# Antibody Fv substitutions against the sensory rhodopsin transducer

The target is the sensory rhodopsin transducer.

Target sequence: MEAYGEKVWLIPDAYFPTYSSGRFPSHEAVCLLNTGERDANVELTLFFEEREPLTGFCVTCPAARTRHVRMDQLKSEEGHGIPAGVPYSILVQSDIPIVVQYSRMDTTQAEMALMTTMAYQGNGNGR

Starting Fv, numbered sequentially along each chain: VH: EVQLVQSGAEVKKPGESLKISCKGSGYTFSDSVIAWVRQMPGKGLEWMGMILLPWSNTRYSPSFQGQVTISADKSITTAYLQWSSLKASDTAMYYCARGDLLDPSLFDYWGQGTLVTVSS VL: DIVMTQTPLSSPVTLGQPASISCRSSQSLDRPFIKPRLSWLQQRPGQPPRLLIYKVTDRASGVPDRFSGSGAGTDFTLKISRVEAEDVGVYYCMQGRKGPYTFGGGTKVEIK

Folding the sequences together gives this model.
Amino acid sequence: MEAYGEKVWLIPDAYFPTYSSGRFPSHEAVCLLNTGERDANVELTLFFEEREPLTGFCVTCPAARTRHVRMDQLKSEEGHGIPAGVPYSILVQSDIPIVVQYSRMDTTQAEMALMTTMAYQGNGNGR
Amino acid sequence: EVQLVQSGAEVKKPGESLKISCKGSGYTFSDSVIAWVRQMPGKGLEWMGMILLPWSNTRYSPSFQGQVTISADKSITTAYLQWSSLKASDTAMYYCARGDLLDPSLFDYWGQGTLVTVSS
Amino acid sequence: DIVMTQTPLSSPVTLGQPASISCRSSQSLDRPFIKPRLSWLQQRPGQPPRLLIYKVTDRASGVPDRFSGSGAGTDFTLKISRVEAEDVGVYYCMQGRKGPYTFGGGTKVEIK
């Protein structure tokens, strides 16, 4: 059975705060759902307003599982972490179809902000 | 003015430990990469590994993994290359180089080198 | 590991004449969205290496325009349009496409 979803997903607005308040640290998650029968090999590419893209952020989502990728814990193959305090976008590429959701919790002040969205599908029909 | 100043030449015996240093100045040290490069006598250059300072992440060439330790003390803007037990084959010139955060292989500034001689 | 092969090993050149150094990688250095991470370094006798060219074509600060880089994929070239006495030394290419970062074996440029 072919996995549900798409191989390419786009998240145009991501941001990791440099500061947290209270008990809960600010963080972001890219959530992957793999409904397929084999592991999904996923690569994230980060785009910036004023910097060259960062590549090589590789993760695996096991067959018939979900993976919640903490962006603040993610490292590239070369050892890069996500730059804090800098707006960025995420390109998500998978070798099998997956479904992608983005969430952000901003605890820089007592009135915590939570945001979640489905990633934009970047399927092969128009590119 | 960006400078990388390395510790002085060392003469050691096999089995001894050694820690050499690379002090950066004239830029924001913690927003950069420090790489270590070996040059054996009369030979070319070999990348040993690096430390990405914002995250204190290290990466090693497989040839040097487990052979050396790369570290830094951000409070004194200094990176280190360390051996727990030197071998005669460690005799070489060792350079530190500053790498760019986005392209850690972009070595735009180099230290003067530290000559390490290991002889029995 | 990506192997970098330089030719020639030695390049004796008449003062004022051009020199050309070739570097070939065992794997393509092309990546989506970014320029290839291919650098050229100069090591004058008794000195540390010095960055000349990065991203295949970009000259580092203070590098004269007689130095130029070109190439793509697996094949890269450093050219010196008119060799001067101060250009004597060993030149290395280096890839930053994939760790471990690797250097070519070096090309010795000397005045004949």
């Amino acid at each position: 059975m072919e996995a549900y979803g798409e191989k390419v997903w786009l998240i145009p607005d991501a941001y990791f705060p440099t500061y947290s308040s209270g008990r809960f640290p600010s963080h972001e998650a890219v959530c992957l759902l793999n409904t397929g029968e084999r592991d999904a090999n996923v690569e994230l590419t980060l785009f910036f307003e004023e910097r060259e893209p960062l590549t090589g952020f590789c993760v695996t989502c096991p067959a018939a599982r979900t993976r919640h990728v903490r962006m603040d814990q993610l490292k590239s193959e070369e050892g890069h972490g996500i730059p804090a305090g800098v707006p960025y976008s995420i390109l998500v590429q998978s070798d099998i179809p997956i479904v992608v959701q983005y969430s952000r919790m901003d605890t820089t002040q007592a009135e915590m902000a939570l945001m979640t969205t489905m990633a934009y599908q970047g399927n092969g029909n128009g590119r | 003015e960006v400078q990388l100043v390395q510790s002085g030449a060392e003469v050691k015996k096999p089995g001894e430990s050694l820690k050499i240093s690379c002090k950066g100045s004239g830029y924001t040290f913690s927003d950069s990469v420090i790489a270590w490069v070996r040059q054996m006598p009369g030979k070319g250059l070999e990348w040993m590994g690096m430390i990405l300072l914002p995250w204190s992440n290290t990466r090693y060439s497989p040839s040097f993994q487990g052979q050396v330790t790369i570290s830094a003390d951000k409070s004194i803007t200094t990176a280190y290359l360390q051996w727990s037990s030197l071998k005669a084959s460690d005799t070489a010139m060792y350079y530190c180089a500053r790498g760019d955060l986005l392209d850690p292989s972009l070595f735009d500034y180099w230290g003067q080198g530290t000559l390490v001689t290991v002889s029995s | 590991d990506i192997v970098m092969t330089q030719t020639p090993l030695s390049s004796p050149v008449t003062l004022g004449q051009p020199a050309s150094i070739s570097c070939r990688s065992s794997q393509s250095l092309d990546r989506p969205f970014i320029k290839p991470r291919l650098s050229w370094l100069q090591q004058r006798p008794g000195q540390p290496p010095r960055l000349l060219i990065y991203k295949v074509t970009d000259r580092a600060s203070g590098v004269p325009d007689r130095f130029s880089g070109s190439g793509a994929g697996t094949d890269f070239t450093l050219k010196i349009s008119r060799v001067e006495a101060e250009d004597v030394g060993v030149y290395y290419c280096m890839q930053g496409r994939k760790g471990p970062y690797t250097f070519g074996g070096g090309t010795k440029v000397e005045i004949k």

Every structure and outcome here is a computed prediction, and none comes from an experiment.

## CDR-H2 and the CDR3 loops

The first mutant carries H:p.Trp55Tyr in CDR-H2, and its predicted binding strength is lower than that of the starting design. (H: and L: mark the binder's heavy and light chains, and residues without a prefix belong to the target.) H:Trp55 lies against Lys75, His80 and Gly81 in a target loop. The tyrosine mutant cannot be placed on the target reliably, so its contacts are unknown. One possibility is that the smaller ring covers this loop less well than the broad indole. The starting design remains the incumbent, the best design so far and the parent of the next mutant.

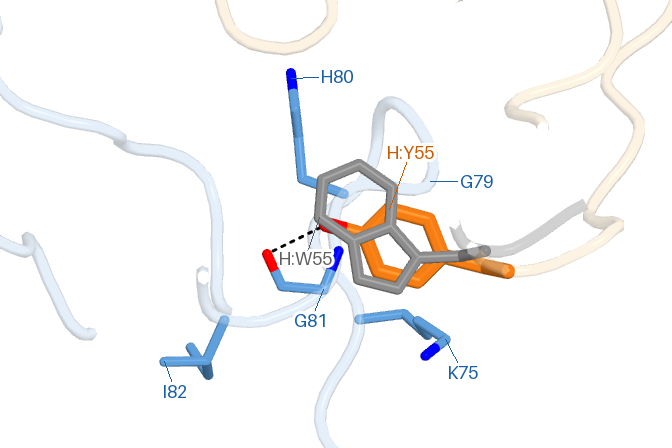
H:p.Trp55Tyr near target Lys75 and Gly79 to Ile82, with the old side chain in gray, the new one in orange and target residues in blue. Throughout, dashed lines are the polar contacts of just the one model drawn; the text follows the consensus of the predictions, so the two can differ.

The next mutant combines H:p.Trp55Tyr with H:p.Leu102Phe in CDR-H3, and its modelled hold on the target is stronger. H:Tyr55 gives up the tryptophan's contact with Lys75, but rests against His80 and Gly81 and hydrogen-bonds to the Gly81 backbone. H:Phe102 keeps the leucine's contacts with Arg51 and Leu54 and also reaches Phe48. Nearby, H:Asp100 gains a salt bridge to Arg51.

Since the tyrosine alone is unfavorable, the gain points to the phenylalanine. Its flat ring plausibly suits a patch made of an aromatic ring, a leucine and the long side chain of an arginine. This mutant becomes the incumbent, and both substitutions carry forward.

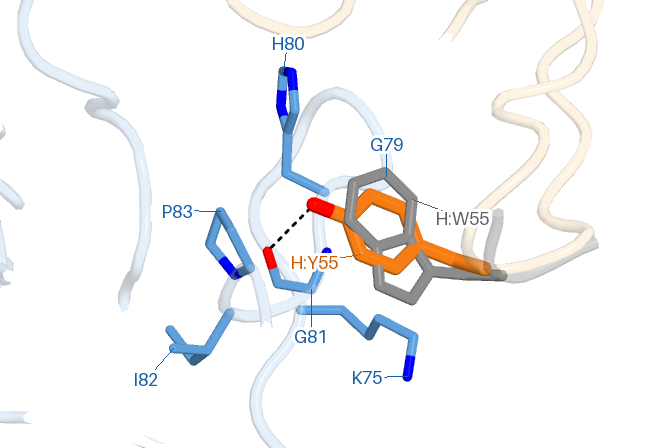
H:p.Trp55Tyr in the double mutant, beside target Lys75 and Gly79 to Pro83.

Next to the incumbent, the L:p.Tyr101Ala mutant is predicted to bind worse. L:Tyr101, in CDR-L3, hydrogen-bonds to Glu78 in the starting design but only grazes it in the incumbent. Alanine makes no consistent contact with the target, and H:Asn57 also loses touch with Lys75. Such small changes explain the result only in part. The tyrosine ring may also brace the neighboring binder loops, which a methyl group could hardly do. L:Tyr101 stays.

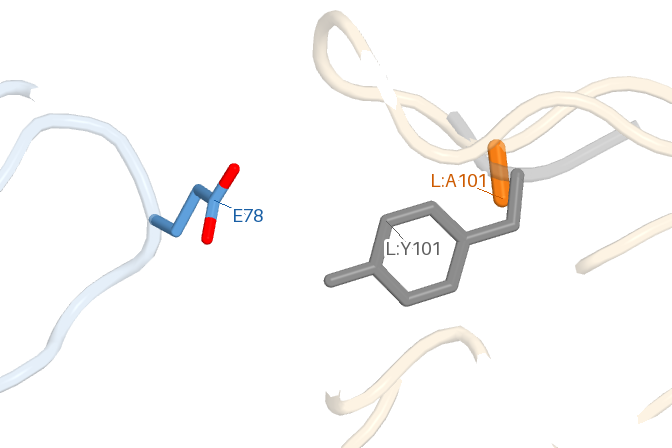
L:p.Tyr101Ala with target Glu78.

H:p.Phe102Trp is expected to leave the binder about as able to bind as before. The indole retains the contacts with Phe48, Arg51 and Leu54 and extends to Pro83, while H:Tyr55 picks up Lys75. The wider footprint brings no clear benefit, which suggests that phenylalanine already supplies most of what this patch rewards. The incumbent keeps H:Phe102.

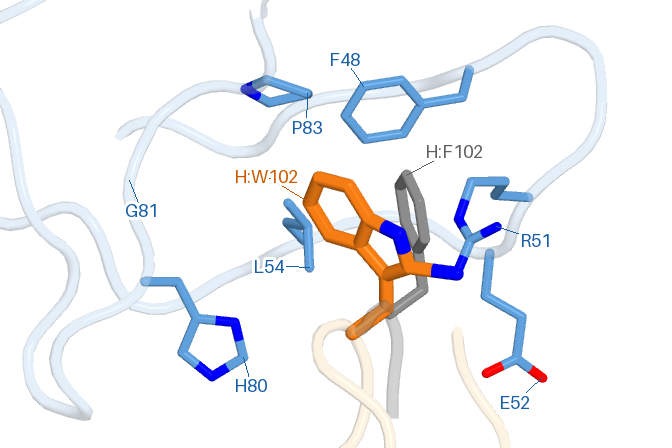
H:p.Phe102Trp among target residues including Phe48, Arg51, Leu54 and Pro83.

With H:p.Arg59Thr in CDR-H2 and H:p.Phe102Trp together, computed binding strength seems level with the incumbent's. H:Arg59 hydrogen-bonds to the Glu77 backbone and leans on Glu78, whereas the threonine bonds to the Glu78 backbone. H:Trp102 meets Arg51, Leu54 and Pro83 but misses Phe48. Elsewhere, H:Tyr55 gains a hydrogen bond to His80, H:Leu101 settles against His80 as H:Pro104 leaves it, and L:Phe33 meets Pro53. The salt bridge from H:Asp100 to Arg51 disappears.

The tryptophan alone is also neutral, so threonine appears to be tolerated here, perhaps because one backbone hydrogen bond replaces another. Neither substitution is kept.

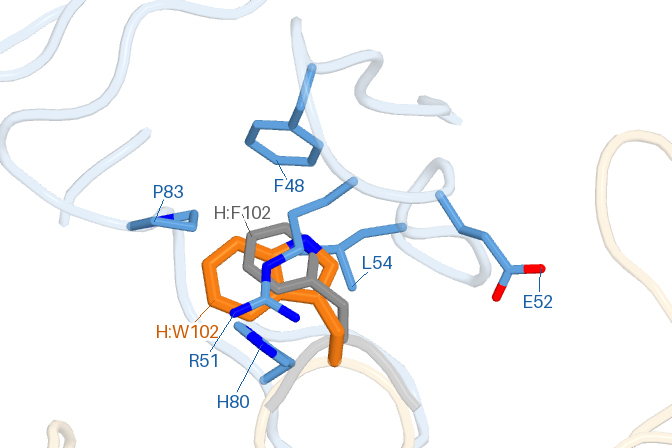
H:p.Phe102Trp in the double mutant, with target Phe48, Arg51, Glu52, Leu54, His80 and Pro83.

## The light chain at Pro53 and Glu78

In the L:p.Ile34Arg mutant, the predicted hold on the target is much weaker. L:Ile34, in CDR-L1, sits against the nonpolar ring of Pro53. The mutant yields no trustworthy arrangement of the complex, so any explanation rests on the incumbent's structure. A long, charged side chain probably fits this hydrophobic contact poorly, and it may also be repelled by nearby Arg51. The isoleucine stays.

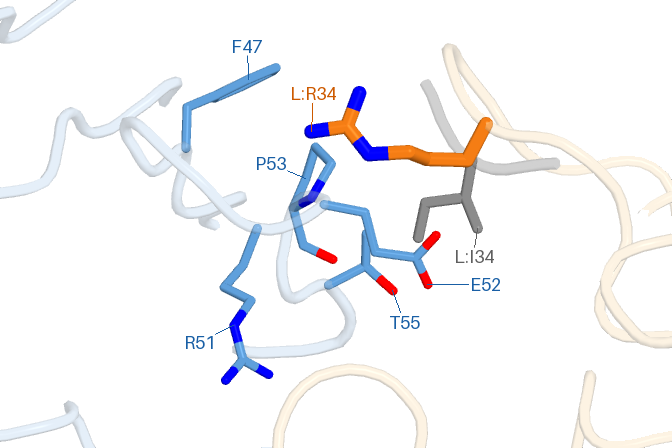
The L:p.Ile34Arg mutant laid onto the incumbent's pose, near target Phe47, Arg51, Glu52, Pro53 and Thr55.

Compared with the incumbent, the L:p.Gly99Leu mutant is predicted to bind far better. L:Gly99, in CDR-L3, has no lasting contact with the target, while the leucine reaches Glu78. H:Leu52 now touches Glu78 too, and the salt bridge between H:Asp100 and Arg51 is lost.

Glutamate has a charged tip, but its methylene groups can sit comfortably against a hydrophobic neighbor. The leucine likely fills space left empty by glycine, and it may also make the loop less flexible. This mutant becomes the incumbent, carrying H:Tyr55, H:Phe102 and L:Leu99.

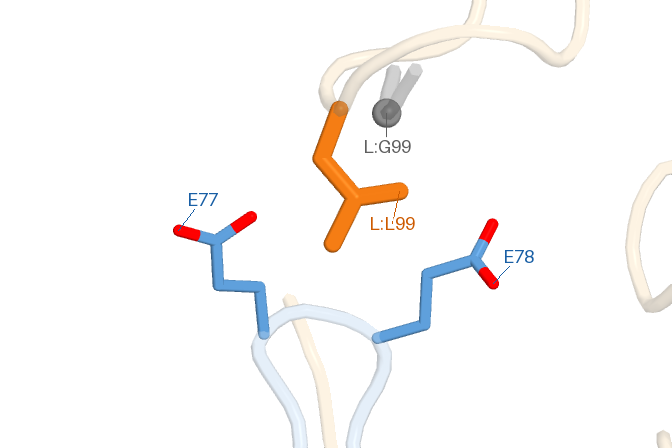
L:p.Gly99Leu beside target Glu77 and Glu78.

## CDR-H2 and the light-chain loops

H:p.Tyr55Trp, which restores the starting residue, is expected to leave the binder better able to bind. The tyrosine's hydrogen bond to the Gly81 backbone goes, as does the contact between H:Leu52 and Glu78. In exchange, tryptophan covers Ile82 and Pro83 as well as His80 and Gly81.

Tryptophan thus outranks tyrosine with either leucine or phenylalanine at H:102, suggesting that broad coverage of this loop is worth more than the hydroxyl's hydrogen bond. It also shows that an unfavorable substitution can ride along in a favorable pair. The new incumbent carries H:Trp55 with H:Phe102 and L:Leu99.

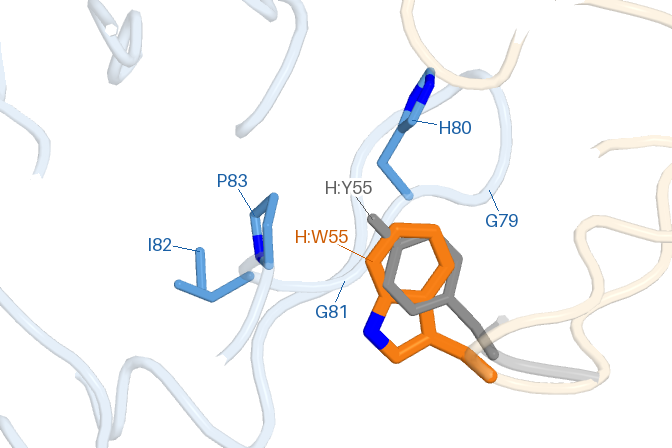
H:p.Tyr55Trp along target Gly79, His80, Gly81, Ile82 and Pro83.

Predicted binding strength for the L:p.Asp30Val mutant is about level with the incumbent's. Neither aspartate nor valine at this CDR-L1 position engages the target in any sustained way. That probably explains why trading a charge for a branched hydrophobic group matters so little. The incumbent is unchanged.

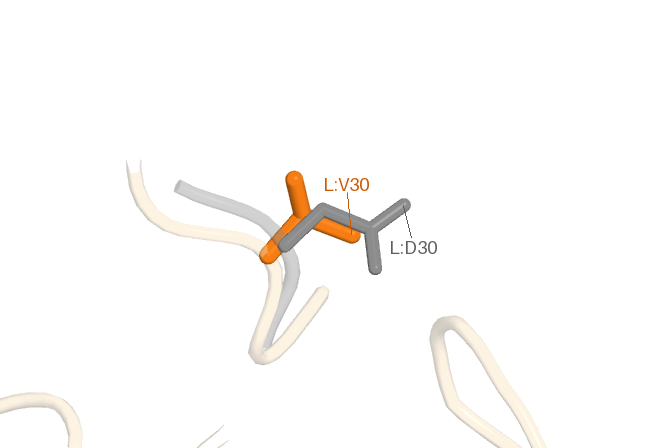
L:p.Asp30Val, with no target residue close enough to be drawn.

With H:p.Asn57Phe in CDR-H2, the binder's modelled grip on the target is far weaker. Both side chains touch Lys75 and Gly79, but only the asparagine hydrogen-bonds to the Gly79 backbone. The neighbors suffer too: H:Trp55 loses Pro83, and H:Arg59 loses both its contact with Gly79 and its hydrogen bond to the Ser76 backbone.

Glycine leaves its backbone accessible to a small polar partner. A phenyl ring cannot replace the amide's hydrogen bond, and its bulk may disturb the fit of the whole loop. H:Asn57 stays.

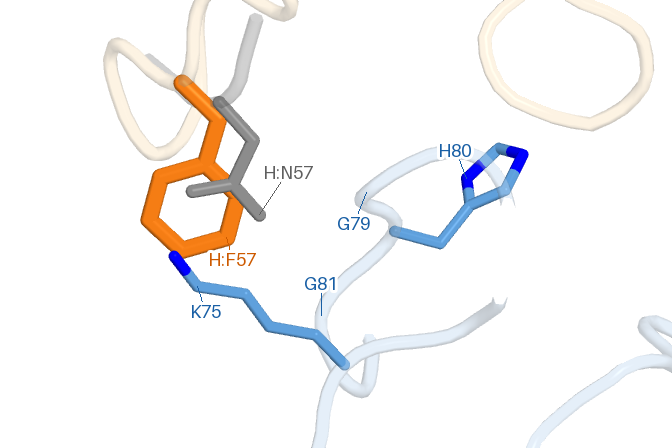
H:p.Asn57Phe near target Lys75, Gly79, His80 and Gly81.

Set against the incumbent, the mutant with L:p.Arg37Tyr in CDR-L1 and L:p.Gly96Ala in CDR-L3 is computed to bind far worse. L:Arg37 forms a salt bridge with Glu78, whereas the tyrosine merely brushes Pro53 and Leu54. The faint contact between L:Gly96 and Glu78 is absent with alanine. H:Phe102 gains Pro83 and L:Phe33 gains Thr45 and Pro53, but H:Trp55 loses Pro83 and H:Asn57 no longer nestles against Lys75 and Gly79.

The lost salt bridge is a likely cause, since an enclosed carboxylate is costly without a countercharge. Neither substitution is tested alone, however, so their effects cannot be separated. Both are dropped.

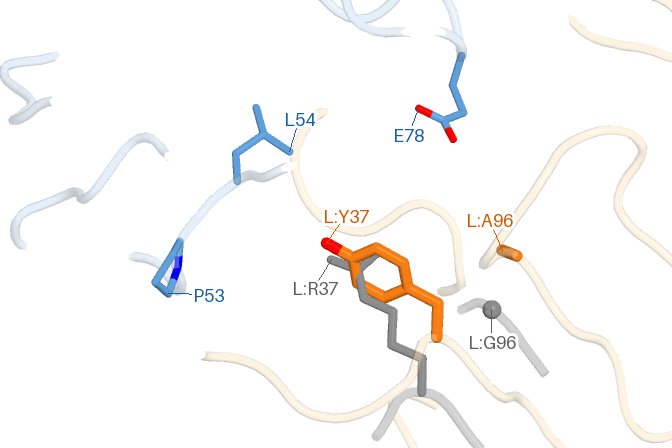
L:p.Arg37Tyr and L:p.Gly96Ala with target Pro53, Leu54 and Glu78.

## The target surface around Phe47, Phe48 and Arg51

Pairing H:p.Trp55Tyr with H:p.Phe102Asp is expected to leave the binder far less able to bind. H:Tyr55 keeps His80 and Gly81 but falls short of Ile82 and Pro83. H:Asp102 stays against Arg51 and forms a salt bridge with it, while losing Phe48 and Leu54. H:Leu52 regains Glu78. Both substitutions give up nonpolar contact, and this mutant alone cannot show how much each costs. The incumbent stands.

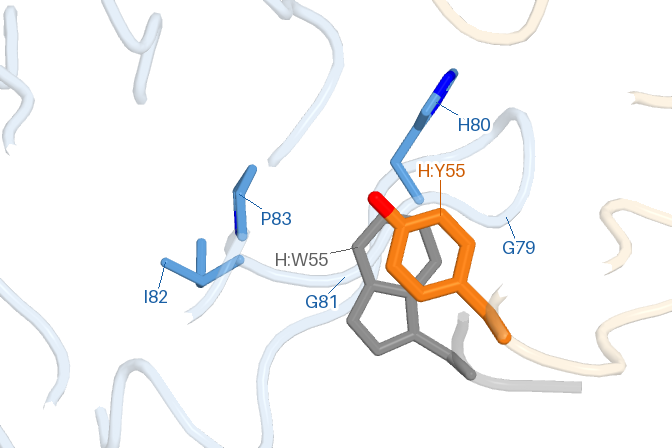
H:p.Trp55Tyr in this double mutant, beside target Gly79 to Pro83.

For H:p.Phe102Leu, a return to the starting residue, predicted binding strength is much lower than for the incumbent. The leucine touches only Arg51, leaving Phe48 and Leu54 behind. H:Trp55 loses Pro83, and H:Leu52 gains Glu78. Hydrophobicity alone seems insufficient here. Given that phenylalanine and tryptophan perform alike, the patch appears to favor the reach and flat face of an aromatic ring. H:Phe102 is retained.

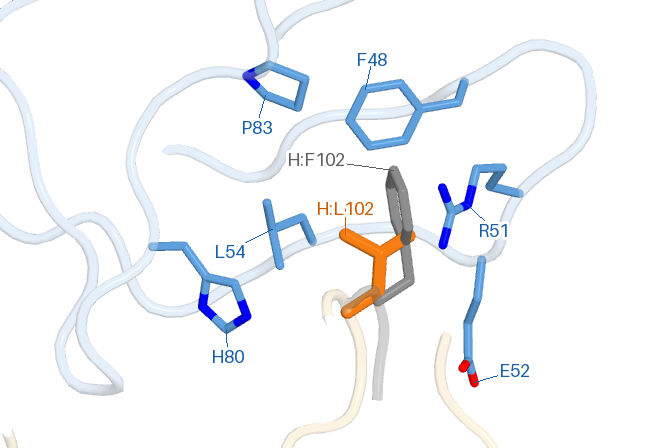
H:p.Phe102Leu with target residues including Phe48, Arg51, Leu54 and Pro83.

In the mutant carrying only H:p.Phe102Asp, the computed hold on the target is much weaker. Aspartate again lies against Arg51 and pairs with its charge, and again loses the ring's contacts with Phe48 and Leu54. Elsewhere, H:Leu52 meets Glu78, H:Asn57 hydrogen-bonds to Lys75 and L:Ile34 meets Glu52, while H:Trp55 loses Pro83.

The aspartate is therefore enough for a large predicted loss even with H:Trp55 present. Its salt bridge probably cannot repay the lost hydrophobic contact and the cost of stripping water from a carboxylate. The substitution is not kept.

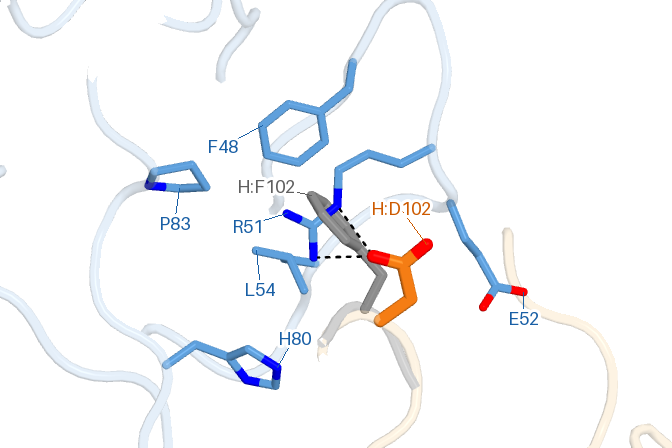
H:p.Phe102Asp with target residues including Phe48, Arg51, Glu52 and Leu54.

Relative to the incumbent, the L:p.Phe33Asp mutant is predicted to bind far worse. L:Phe33, in CDR-L1, rests on Phe47 and Leu91, both in target strands. Aspartate finds no stable partner on the target, and L:Arg31 loses its hydrogen bond to Thr55. A new hydrogen bond from H:Trp55 to the Ile82 backbone does not compensate. A short, charged side chain presumably cannot anchor CDR-L1 on this hydrophobic surface. L:Phe33 stays.

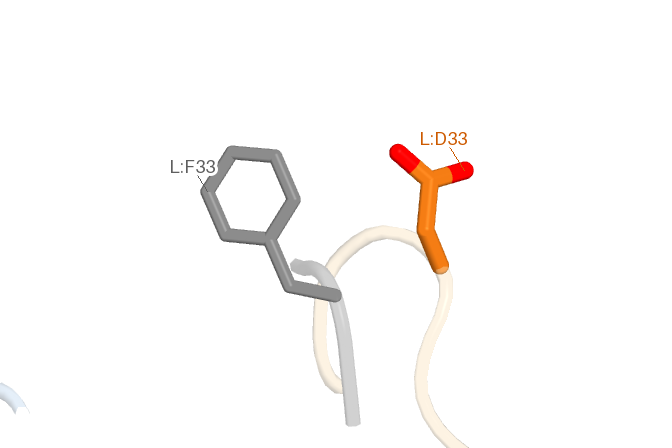
L:p.Phe33Asp with the old binder laid onto the new pose, where no target residue is close enough to be drawn.

## The whole interface

The best design in the series differs from the start by H:p.Leu102Phe and L:p.Gly99Leu. It is predicted to bind far better than the starting Fv, and its interface is modelled with confidence.

Final sequence: VH: EVQLVQSGAEVKKPGESLKISCKGSGYTFSDSVIAWVRQMPGKGLEWMGMILLPWSNTRYSPSFQGQVTISADKSITTAYLQWSSLKASDTAMYYCARGDLFDPSLFDYWGQGTLVTVSS VL: DIVMTQTPLSSPVTLGQPASISCRSSQSLDRPFIKPRLSWLQQRPGQPPRLLIYKVTDRASGVPDRFSGSGAGTDFTLKISRVEAEDVGVYYCMQGRKLPYTFGGGTKVEIK

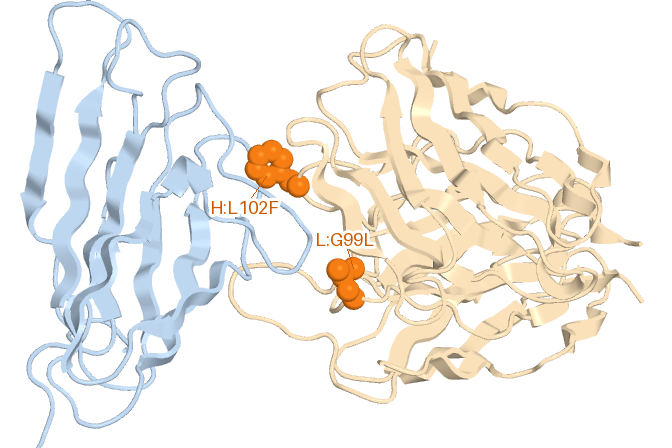
The whole final complex, with the target in pale blue, the binder in pale orange and the side chains from H:p.Leu102Phe and L:p.Gly99Leu as orange spheres.

The predictions favor aromatic side chains at several points on this site, which is formed mostly by loops. At H:102, phenylalanine or tryptophan suits the patch around Phe48, Arg51 and Leu54. At H:55, tryptophan does better than tyrosine along His80 to Pro83. From the light chain, L:Phe33 covers Phe47 and Leu91, with the aliphatic L:Ile34 beside it on Pro53.

Around Glu78 and Gly79, the favored designs combine a close fit with specific polar partners. Leucine at L:99 and tyrosine at L:101 flank Glu78, and L:Arg37 supplies its countercharge, although that arginine is only tested as part of a pair. H:57 favors the small amide of asparagine, which bonds to the Gly79 backbone. There is more freedom at L:30, which accepts valine, and at H:59, which accepts threonine alongside H:Trp102.

The predictions argue against placing charge on the hydrophobic contacts at H:102, L:33 and L:34, even where a salt bridge can form. They also disfavor leucine at H:102, a bulky nonpolar ring at H:57, and cutting L:99 back to glycine or L:101 to alanine.